# Nanobody variants against a DUF2087 domain-containing protein

Target, a DUF2087 domain-containing protein: MFDITQEEINAIVETIVISKDPLVFSMIPAREKKKYIILCMIIHYFEKDKKYSEKEVNEILKPMFEDFVMMRRYLVDYNFLDRTTDGKAYWLVANLEEYKQFDIRNL

Starting nanobody, numbered sequentially along the chain: QLQLVESGGGLVQAGGSMRLSCAASGSLRRPLMGWHRQAPGKQRELVAAIQSYGEFYDDSVKGRFTISRDNTKNTVYLQMNSLKVEDTAVYYCARLIGLYGDADYWGQGTQVTVSS

The predicted pose of the binder on its target:
């Protein structure tokens, strides 16, 4: 749909992904397309039909990049995660089946 | 929670133009937004989508339709030019949760009728 090629995904893996297991990034790109690709990789670490506390979300994100709070905010702003207004519960909204090409464990 | 309201539909002659609007009642941050259409007896189909770095168009509307957004108004638009009778459908605004057009919120739809 949005012209994200396997070549572009591979370039992110080669230049920004330090480790695949655990998933670790060297930076969070400022350019929107690259940032979007990174977020699409992150969502595969969340389970469908599961509620998370903010602490649980932070523990998933913390190994990936030092500013995990910024990552959490992006996941909500791009509507990959949703949350209650008081921040007590988070859940995956994105349809993971439509993002399979970003699952780092299959790259 | 989120409400999407389409407007701007109606009757138009073939070859004419029309602009649809989709107003959101809640804050739109950076979600994937789309326009679908459903012709009588047909399945609903994704026509156009927009996000932070790009736009998508179905081949049947490329070069004729333009999707845009105004974040200050929480509104998404569909500019439709060079309209054809086969563009006749109910047009739906949606917030997308997948790259192939899956959605978690839909508008009620607006009728577009193109007469020859």
């Amino acid at each position: 749909m949005f012209d994200i090629t396997q070549e572009e995904i591979n370039a992110i893996v080669e230049t920004i992904v330090i480790s695949k297991d655990p998933l670790v990034f060297s930076m969070i790109p400022a350019r929107e397309k690259k940032k979007y690709i990174i977020l699409c990789m992150i969502i595969h670490y969340f389970e469908k039909d599961k509620k998370y506390s903010e602490k649980e979300v932070n523990e998933i994100l913390k190994p990936m990049f030092e500013d995990f709070v910024m990552m959490r905010r992006y996941l909500v702003d791009y509507n990959f995660l949703d949350r209650t207004t008081d921040g007590k519960a988070y859940w995956l909204v994105a349809n993971l089946e439509e993002y399979k090409q970003f699952d780092i464990r299959n790259l | 929670q989120l409400q999407l309201v389409e407007s701007g539909g109606g009757l138009v002659q073939a070859g004419g133009s029309m602009r649809l609007s989709c107003a959101a009642s809640g804050s739109l941050r950076r979600p994937l937004m789309g326009w679908h259409r459903q012709a009588p007896g047909k399945q609903r189909e994704l026509v156009a989508a927009i996000q932070s770095y790009g736009e998508f168009y179905d081949d049947s509307v490329k070069g004729r339709f333009t999707i845009s957004r105004d974040n200050t108004k929480n509104t998404v638009y569909l500019q439709m030019n060079s309209l054809k009778v086969e563009d006749t459908a109910v047009y739906y605004c949606a917030r997308l949760i997948g790259l192939y057009g899956d959605a978690d919120y839909w508008g009620q739809g607006t009728q577009v009728t193109v007469s020859s």

Every structure and binding effect described here comes from computation, and none has been measured.

## 1. What does tyrosine in place of Arg29 do?

This CDR1 swap ranks far lower than the starting binder, which remains the current lead. Arg29 lies against the target's Asp77 and forms a salt bridge with it, which neutral tyrosine cannot do. The lost charge may matter, but the design has no reliable pose to confirm this.

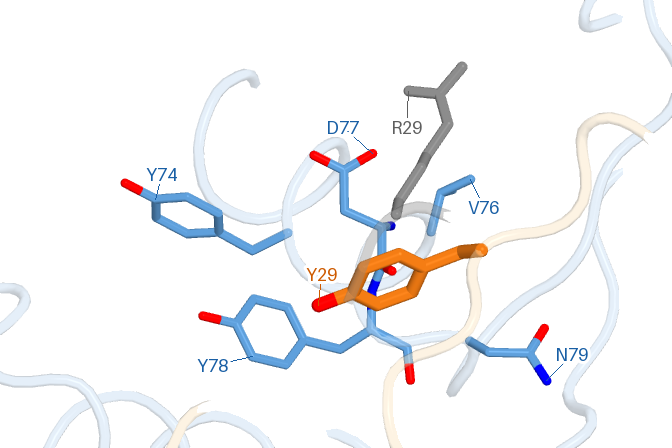
Tyrosine in place of Arg29, overlaid on the earlier pose near target Asp77 and Tyr78, with the old side chain gray, the new one orange and target residues blue. Throughout, dashed lines are the polar contacts of just the one model drawn; the text follows the consensus of the predictions, so the two can differ.

## 2. How does asparagine in place of Leu99 fare?

It is predicted to destabilize the complex. Leu99, in CDR3, nestles among the target's Met1, Phe2, Tyr36, Tyr99 and Phe102. Asparagine hydrogen-bonds to the backbone of the first two but packs only against Met1, and three nearby CDR3 residues lose backbone hydrogen bonds to the target. New polar bonds seem a poor trade for filling a hydrophobic pocket.

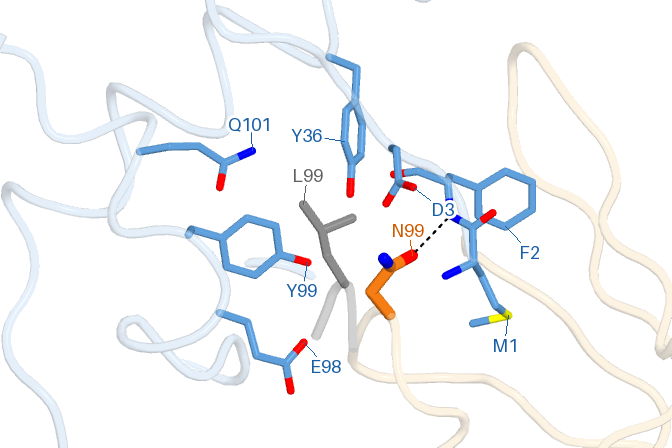
Asparagine in place of Leu99, with target Met1, Phe2, Tyr36 and Tyr99.

## 3. What about isoleucine in place of Gly98 and lysine in place of Gly101?

The pair is far inferior by the score. In the current lead's CDR3, Gly98 only grazes the target, while Gly101 makes a backbone hydrogen bond to target Glu98. The new design cannot be placed with confidence. The loop may need glycine's small size or backbone freedom, though either swap could be responsible.

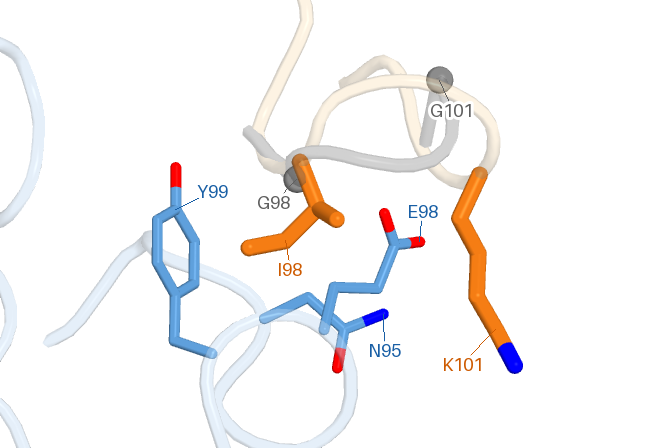
Isoleucine in place of Gly98 and lysine in place of Gly101, overlaid on the earlier pose beside target Asn95, Glu98 and Tyr99.

## 4. What happens with glycine in place of Glu55?

The design ranks lower. Glu55, in CDR2, hardly reaches target Phe2, and glycine makes no lasting contact, yet the pose shifts. Despite some new contacts, binder Arg30 loses its backbone bond to target Asp77 and its packing against Tyr78, and binder Leu32 moves from target Phe2 to Tyr78. Glycine may loosen CDR2 enough to reseat the nanobody.

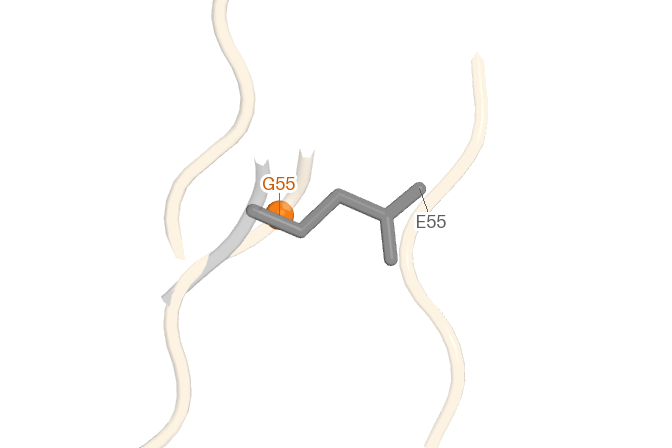
Glycine in place of Glu55, with the old binder overlaid on the new pose and no target residue near enough to draw.

## 5. Where does glutamate in place of Gly98 rank?

It ranks far below the current lead, and no dependable pose emerges. This CDR3 glycine sits at the edge of contact with the target's Met1, Glu98 and Tyr99. A glutamate could crowd that space, strain the loop or repel the target's own Glu98.

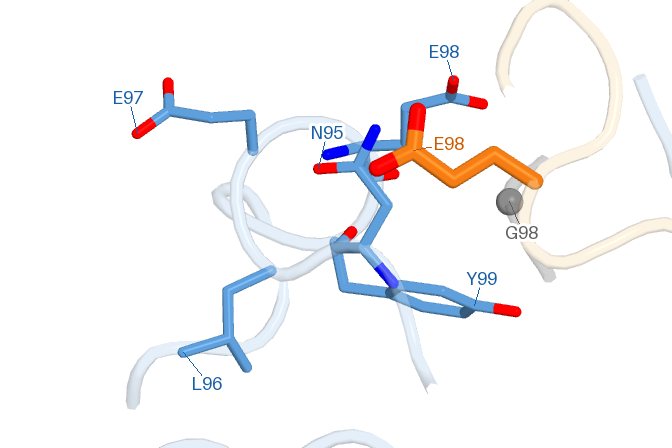
Glutamate in place of Gly98, overlaid on the earlier pose near target Asn95, Glu97, Glu98 and Tyr99.

## 6. What is the effect of leucine in place of Ile97?

The swap is inferior by the score. Either residue at this CDR3 position rests on target Val93 and shares a backbone hydrogen bond with Asn95. Elsewhere, binder Arg95 trades packing against target Asn79 for a salt bridge with Asp82, and binder Leu99 leaves target Tyr36. Isoleucine's branch near the backbone may help shape the loop, but the local contacts do not explain the result.

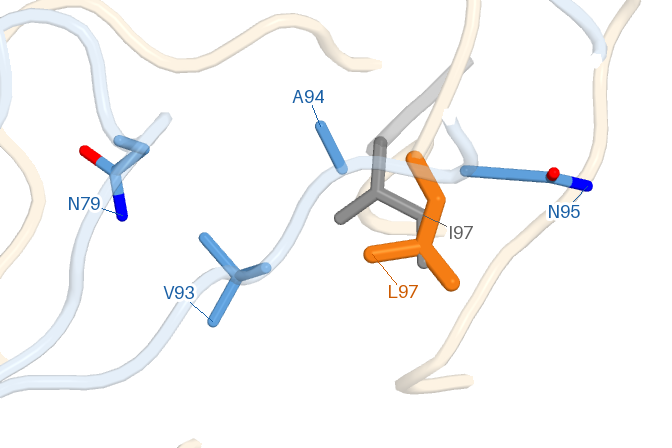
Leucine in place of Ile97, with target Asn79, Val93 and Asn95.

## 7. How do glycine in place of Arg30 and serine in place of Tyr53 fare?

Together they are predicted to destabilize the complex greatly. Arg30, in CDR1, forms a salt bridge with target Glu32 and hydrogen bonds with Asp77 and Tyr78. Tyr53, in CDR2, lies against target Phe2, Ile4, Glu32, Lys33 and Tyr36. Shrinking both probably removes two anchors, though no trustworthy pose results and their shares cannot be separated.

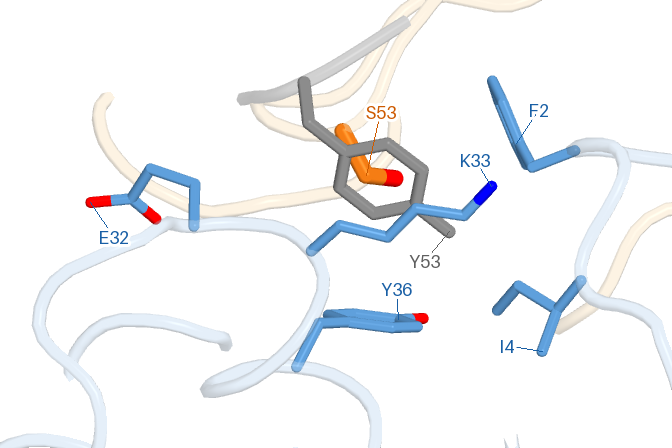
Serine in place of Tyr53, overlaid on the earlier pose among target Phe2, Ile4, Glu32, Lys33 and Tyr36.

## 8. What does leucine in place of Ala49 do?

The design ranks far lower, with its pose left uncertain. Ala49, in CDR2, sets its methyl group against target Phe2. Leucine is also hydrophobic but much larger, so the likely problem is lack of room.

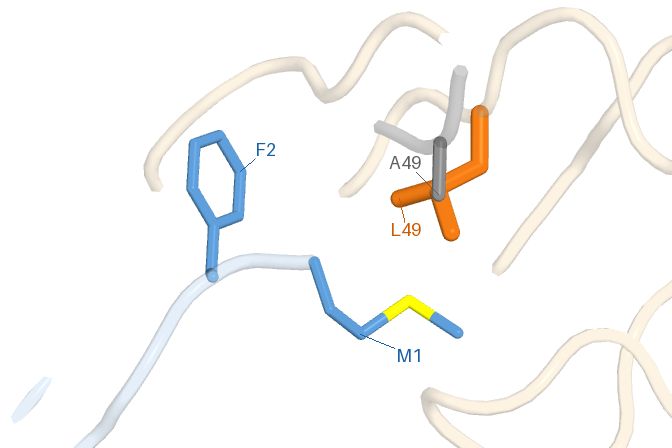
Leucine in place of Ala49, beside target Met1 and Phe2.

## 9. What happens with phenylalanine in place of Tyr53?

This design ranks higher and becomes the current lead. The CDR2 ring still meets target Ile4, Glu32, Lys33 and Tyr36, though no longer Phe2. Binder Pro31 gains contact with target Asn79, while binder Arg30 loses its backbone bond to target Asp77. Dropping the hydroxyl may suit a site lined by nonpolar groups, including the carbon stems of charged side chains.

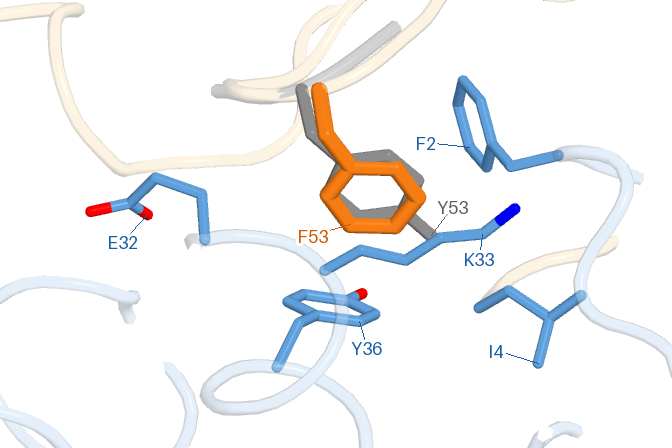
Phenylalanine in place of Tyr53, with target Phe2, Ile4, Glu32, Lys33 and Tyr36.

## 10. What about threonine in place of Phe53?

By the score it is far inferior to the current lead. Phenylalanine spans target Ile4, Glu32, Lys33 and Tyr36, whereas threonine holds no consistent contact. A short, polar side chain apparently cannot cover this patch.

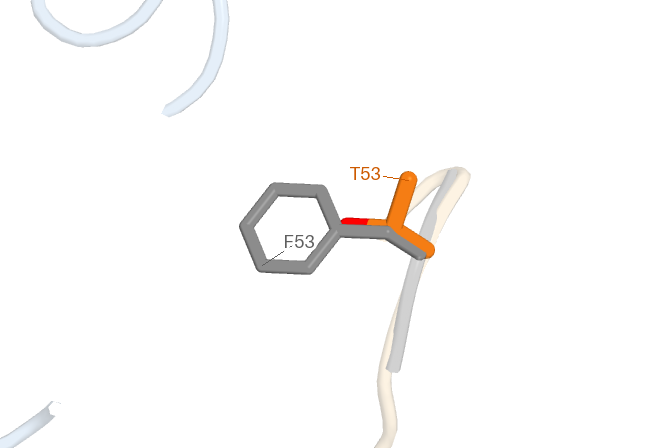
Threonine in place of Phe53, with the old binder overlaid on the new pose and no target residue within drawing range.

## 11. How does threonine in place of both Arg95 and Ile97 fare?

This double CDR3 swap ranks far lower and yields no reliable pose. Arg95 packs against and hydrogen-bonds to target Asn79, while Ile97 covers target Val93. Threonine lacks arginine's reach and some of isoleucine's nonpolar surface, and either loss could contribute.

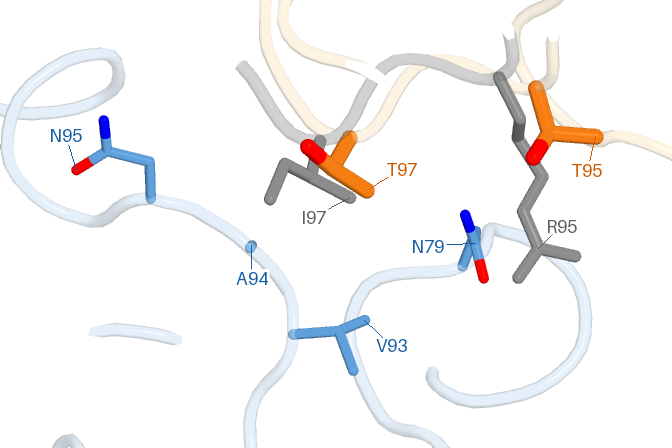
Threonine in place of Arg95 and Ile97, with target Asn79, Val93 and Asn95.

## 12. What comes of histidine in place of Gly98 and valine in place of Asp104?

The two CDR3 swaps are predicted to destabilize the complex severely, and the binder's placement is uncertain. Valine cannot reproduce the hydrogen bond from Asp104 to target Asn79. Histidine adds bulk where glycine just brushes the target, which fits the earlier results at that position without proving it the cause.

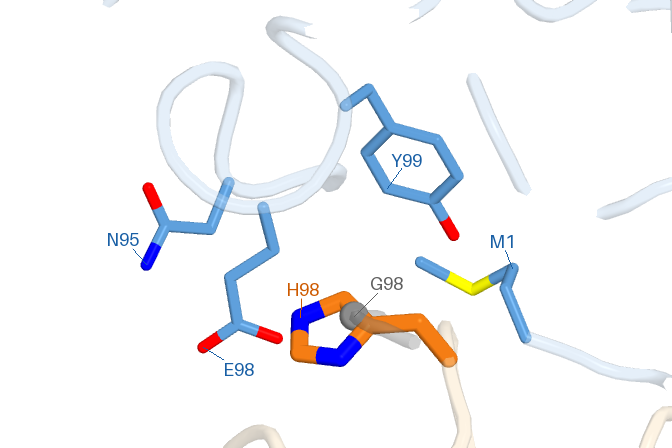
Histidine in place of Gly98, near target Met1, Asn95, Glu98 and Tyr99.

## 13. Where does tyrosine in place of Arg95 rank?

It falls far below the current lead. The long, flexible arginine in CDR3 both touches and hydrogen-bonds to target Asn79. A rigid ring may be unable to do the same, although there is no dependable pose to check.

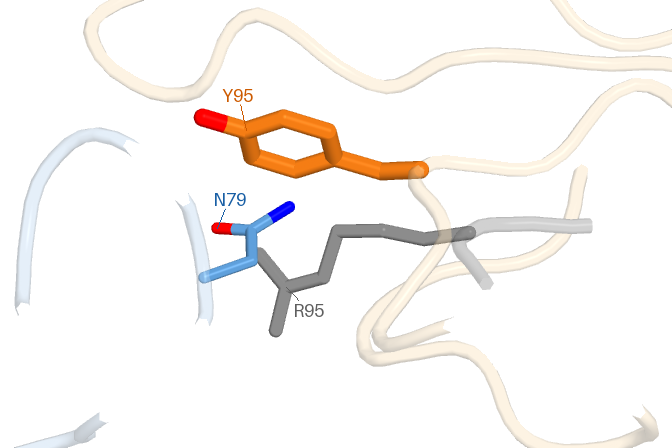
Tyrosine in place of Arg95, beside target Asn79.

## 14. What is the effect of methionine in place of Leu32?

The swap is predicted to stabilize the complex and joins Phe53 in the current lead. At this CDR1 position leucine contacts only target Phe2, while methionine also reaches Met1, perhaps because it is longer and unbranched. Binder Arg29 and Arg30 regain salt bridges to target Asp77 and Glu32 respectively, and Arg30 recovers its backbone bond to Asp77. Framework Leu46, however, loses touch with target Met1.

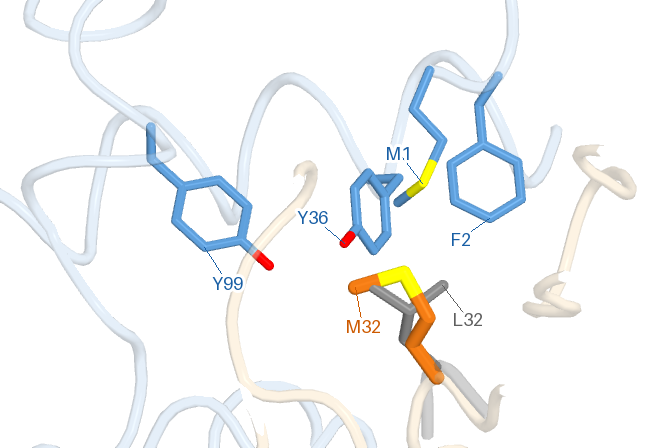
Methionine in place of Leu32, with target Met1, Phe2, Tyr36 and Tyr99.

## 15. What does arginine in place of Phe53 do?

The design is far inferior by the score and cannot be placed with confidence. In the current lead, Phe53 sits among target Phe2, Ile4, Glu32, Lys33 and Tyr36. Arginine could in principle pair with Glu32, but losing the ring and bringing a positive charge near Lys33 probably outweigh that.

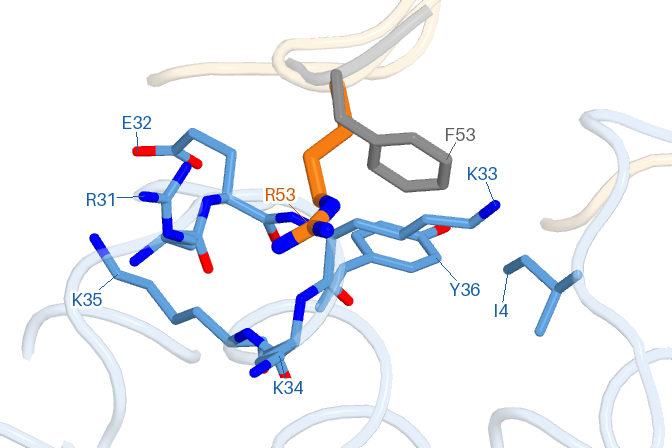
Arginine in place of Phe53, overlaid on the earlier pose near target Ile4, Glu32, Lys33 and Tyr36.

## 16. What happens with tyrosine in place of Asp102?

It ranks far lower. Asp102, in CDR3, touches and hydrogen-bonds to target Asn95, though it lies near the like charge of Glu98. Tyrosine only skims both, and binder Gly101 loses its backbone bond to target Glu98. Those bonds seem to be worth more than relief from the repulsion.

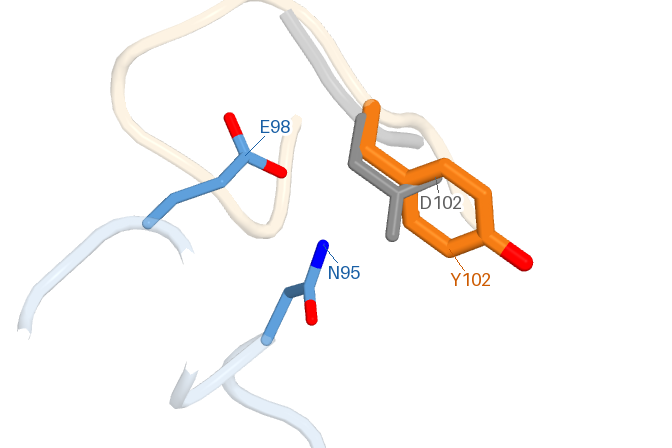
Tyrosine in place of Asp102, with target Asn95 and Glu98.

## 17. How does arginine in place of Asp102 fare?

It is predicted to destabilize the complex sharply. Arginine rests against target Asn95 without hydrogen-bonding to it and forms no salt bridge with Glu98. Binder Gly101 again loses its backbone bond, suggesting that the short aspartate helps hold this stretch of CDR3 in position.

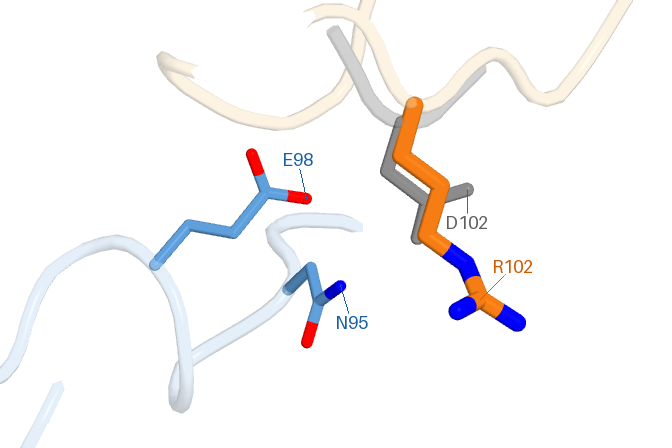
Arginine in place of Asp102, with target Asn95 and Glu98.

## 18. What about lysine in place of Leu99?

The result is far inferior by the score. Lysine keeps contact with target Met1 and bonds to the backbone of Glu98, but gives up leucine's packing against Phe2, Tyr99 and Phe102. Binder Arg29 also loses its salt bridge, and binder Phe53 leaves target Phe2. As with asparagine, a polar group appears ill suited to this aromatic pocket.

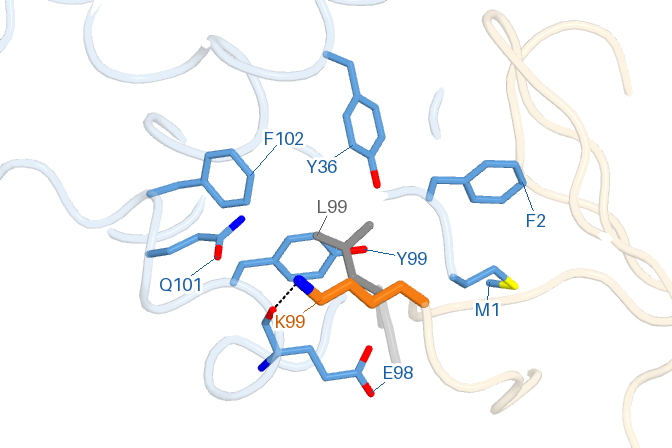
Lysine in place of Leu99, among target Met1, Phe2, Glu98, Tyr99 and Phe102.

## 19. What comes of threonine in place of Pro31 and aspartate in place of Glu55?

The design is superior by the score, and both swaps are kept. Before and after, these CDR1 and CDR2 positions only graze the target. Binder Arg30 gains packing against target Tyr74 and Asp77 and takes over the Asp77 salt bridge from binder Arg29, while losing its Glu32 salt bridge and its backbone bond to Asp77. The benefit is probably indirect, and neither swap can be credited alone.

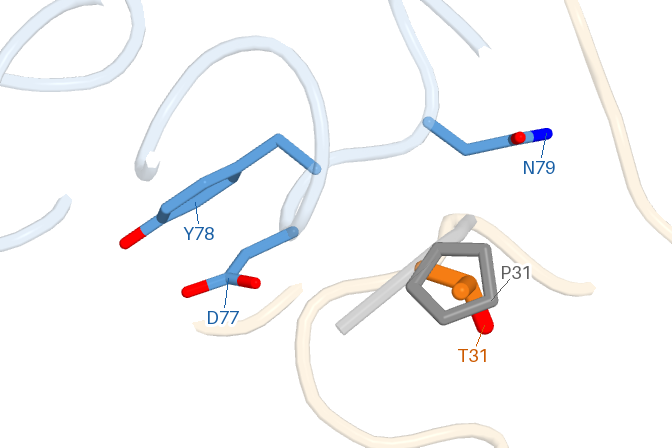
Threonine in place of Pro31, near target Asp77, Tyr78 and Asn79.

## Which design ranks highest overall?

Design 19 does, and it ranks far higher than the start. It carries threonine in place of Pro31, methionine in place of Leu32, phenylalanine in place of Tyr53 and aspartate in place of Glu55, and its interface is predicted with confidence.

Its sequence: QLQLVESGGGLVQAGGSMRLSCAASGSLRRTMMGWHRQAPGKQRELVAAIQSFGDFYDDSVKGRFTISRDNTKNTVYLQMNSLKVEDTAVYYCARLIGLYGDADYWGQGTQVTVSS

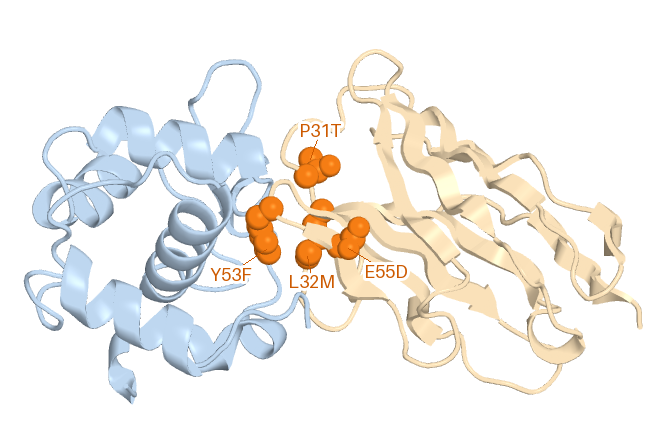
The whole final complex, with the target pale blue, the binder pale orange and side chains that differ from the start as orange spheres.

## What does this target want from a binder?

The predictions favor close, largely hydrophobic packing around the target's Met1, Phe2 and Tyr36, supplied by binder Met32, Leu46, Ala49, Gln51, Phe53, Phe56 and Leu99. Among the residues tried, they prefer a plain aromatic ring at binder position 53, nonpolar leucine at 99, flexible methionine at 32 and small alanine at 49.

Around that core, they favor well-placed polar contacts. A CDR1 arginine pairs with target Asp77, binder Arg95 and Asp104 meet target Asn79, and binder Asp102 hydrogen-bonds to target Asn95. The CDR3 backbone bonds to target Asn95 and Glu98, an arrangement that binder Ile97, Gly98 and perhaps Gly101 appear to support. At the margin, binder Thr31 and Asp55 are favored as a pair.

The predictions argue against small or charged residues at binder position 53, polar ones at 99, added bulk at 49, 98 or 102, glycine at 55, and tyrosine in place of Arg29 or Arg95. Even positions that hardly touch the target deserve care, since they may set the shape of the loops that do.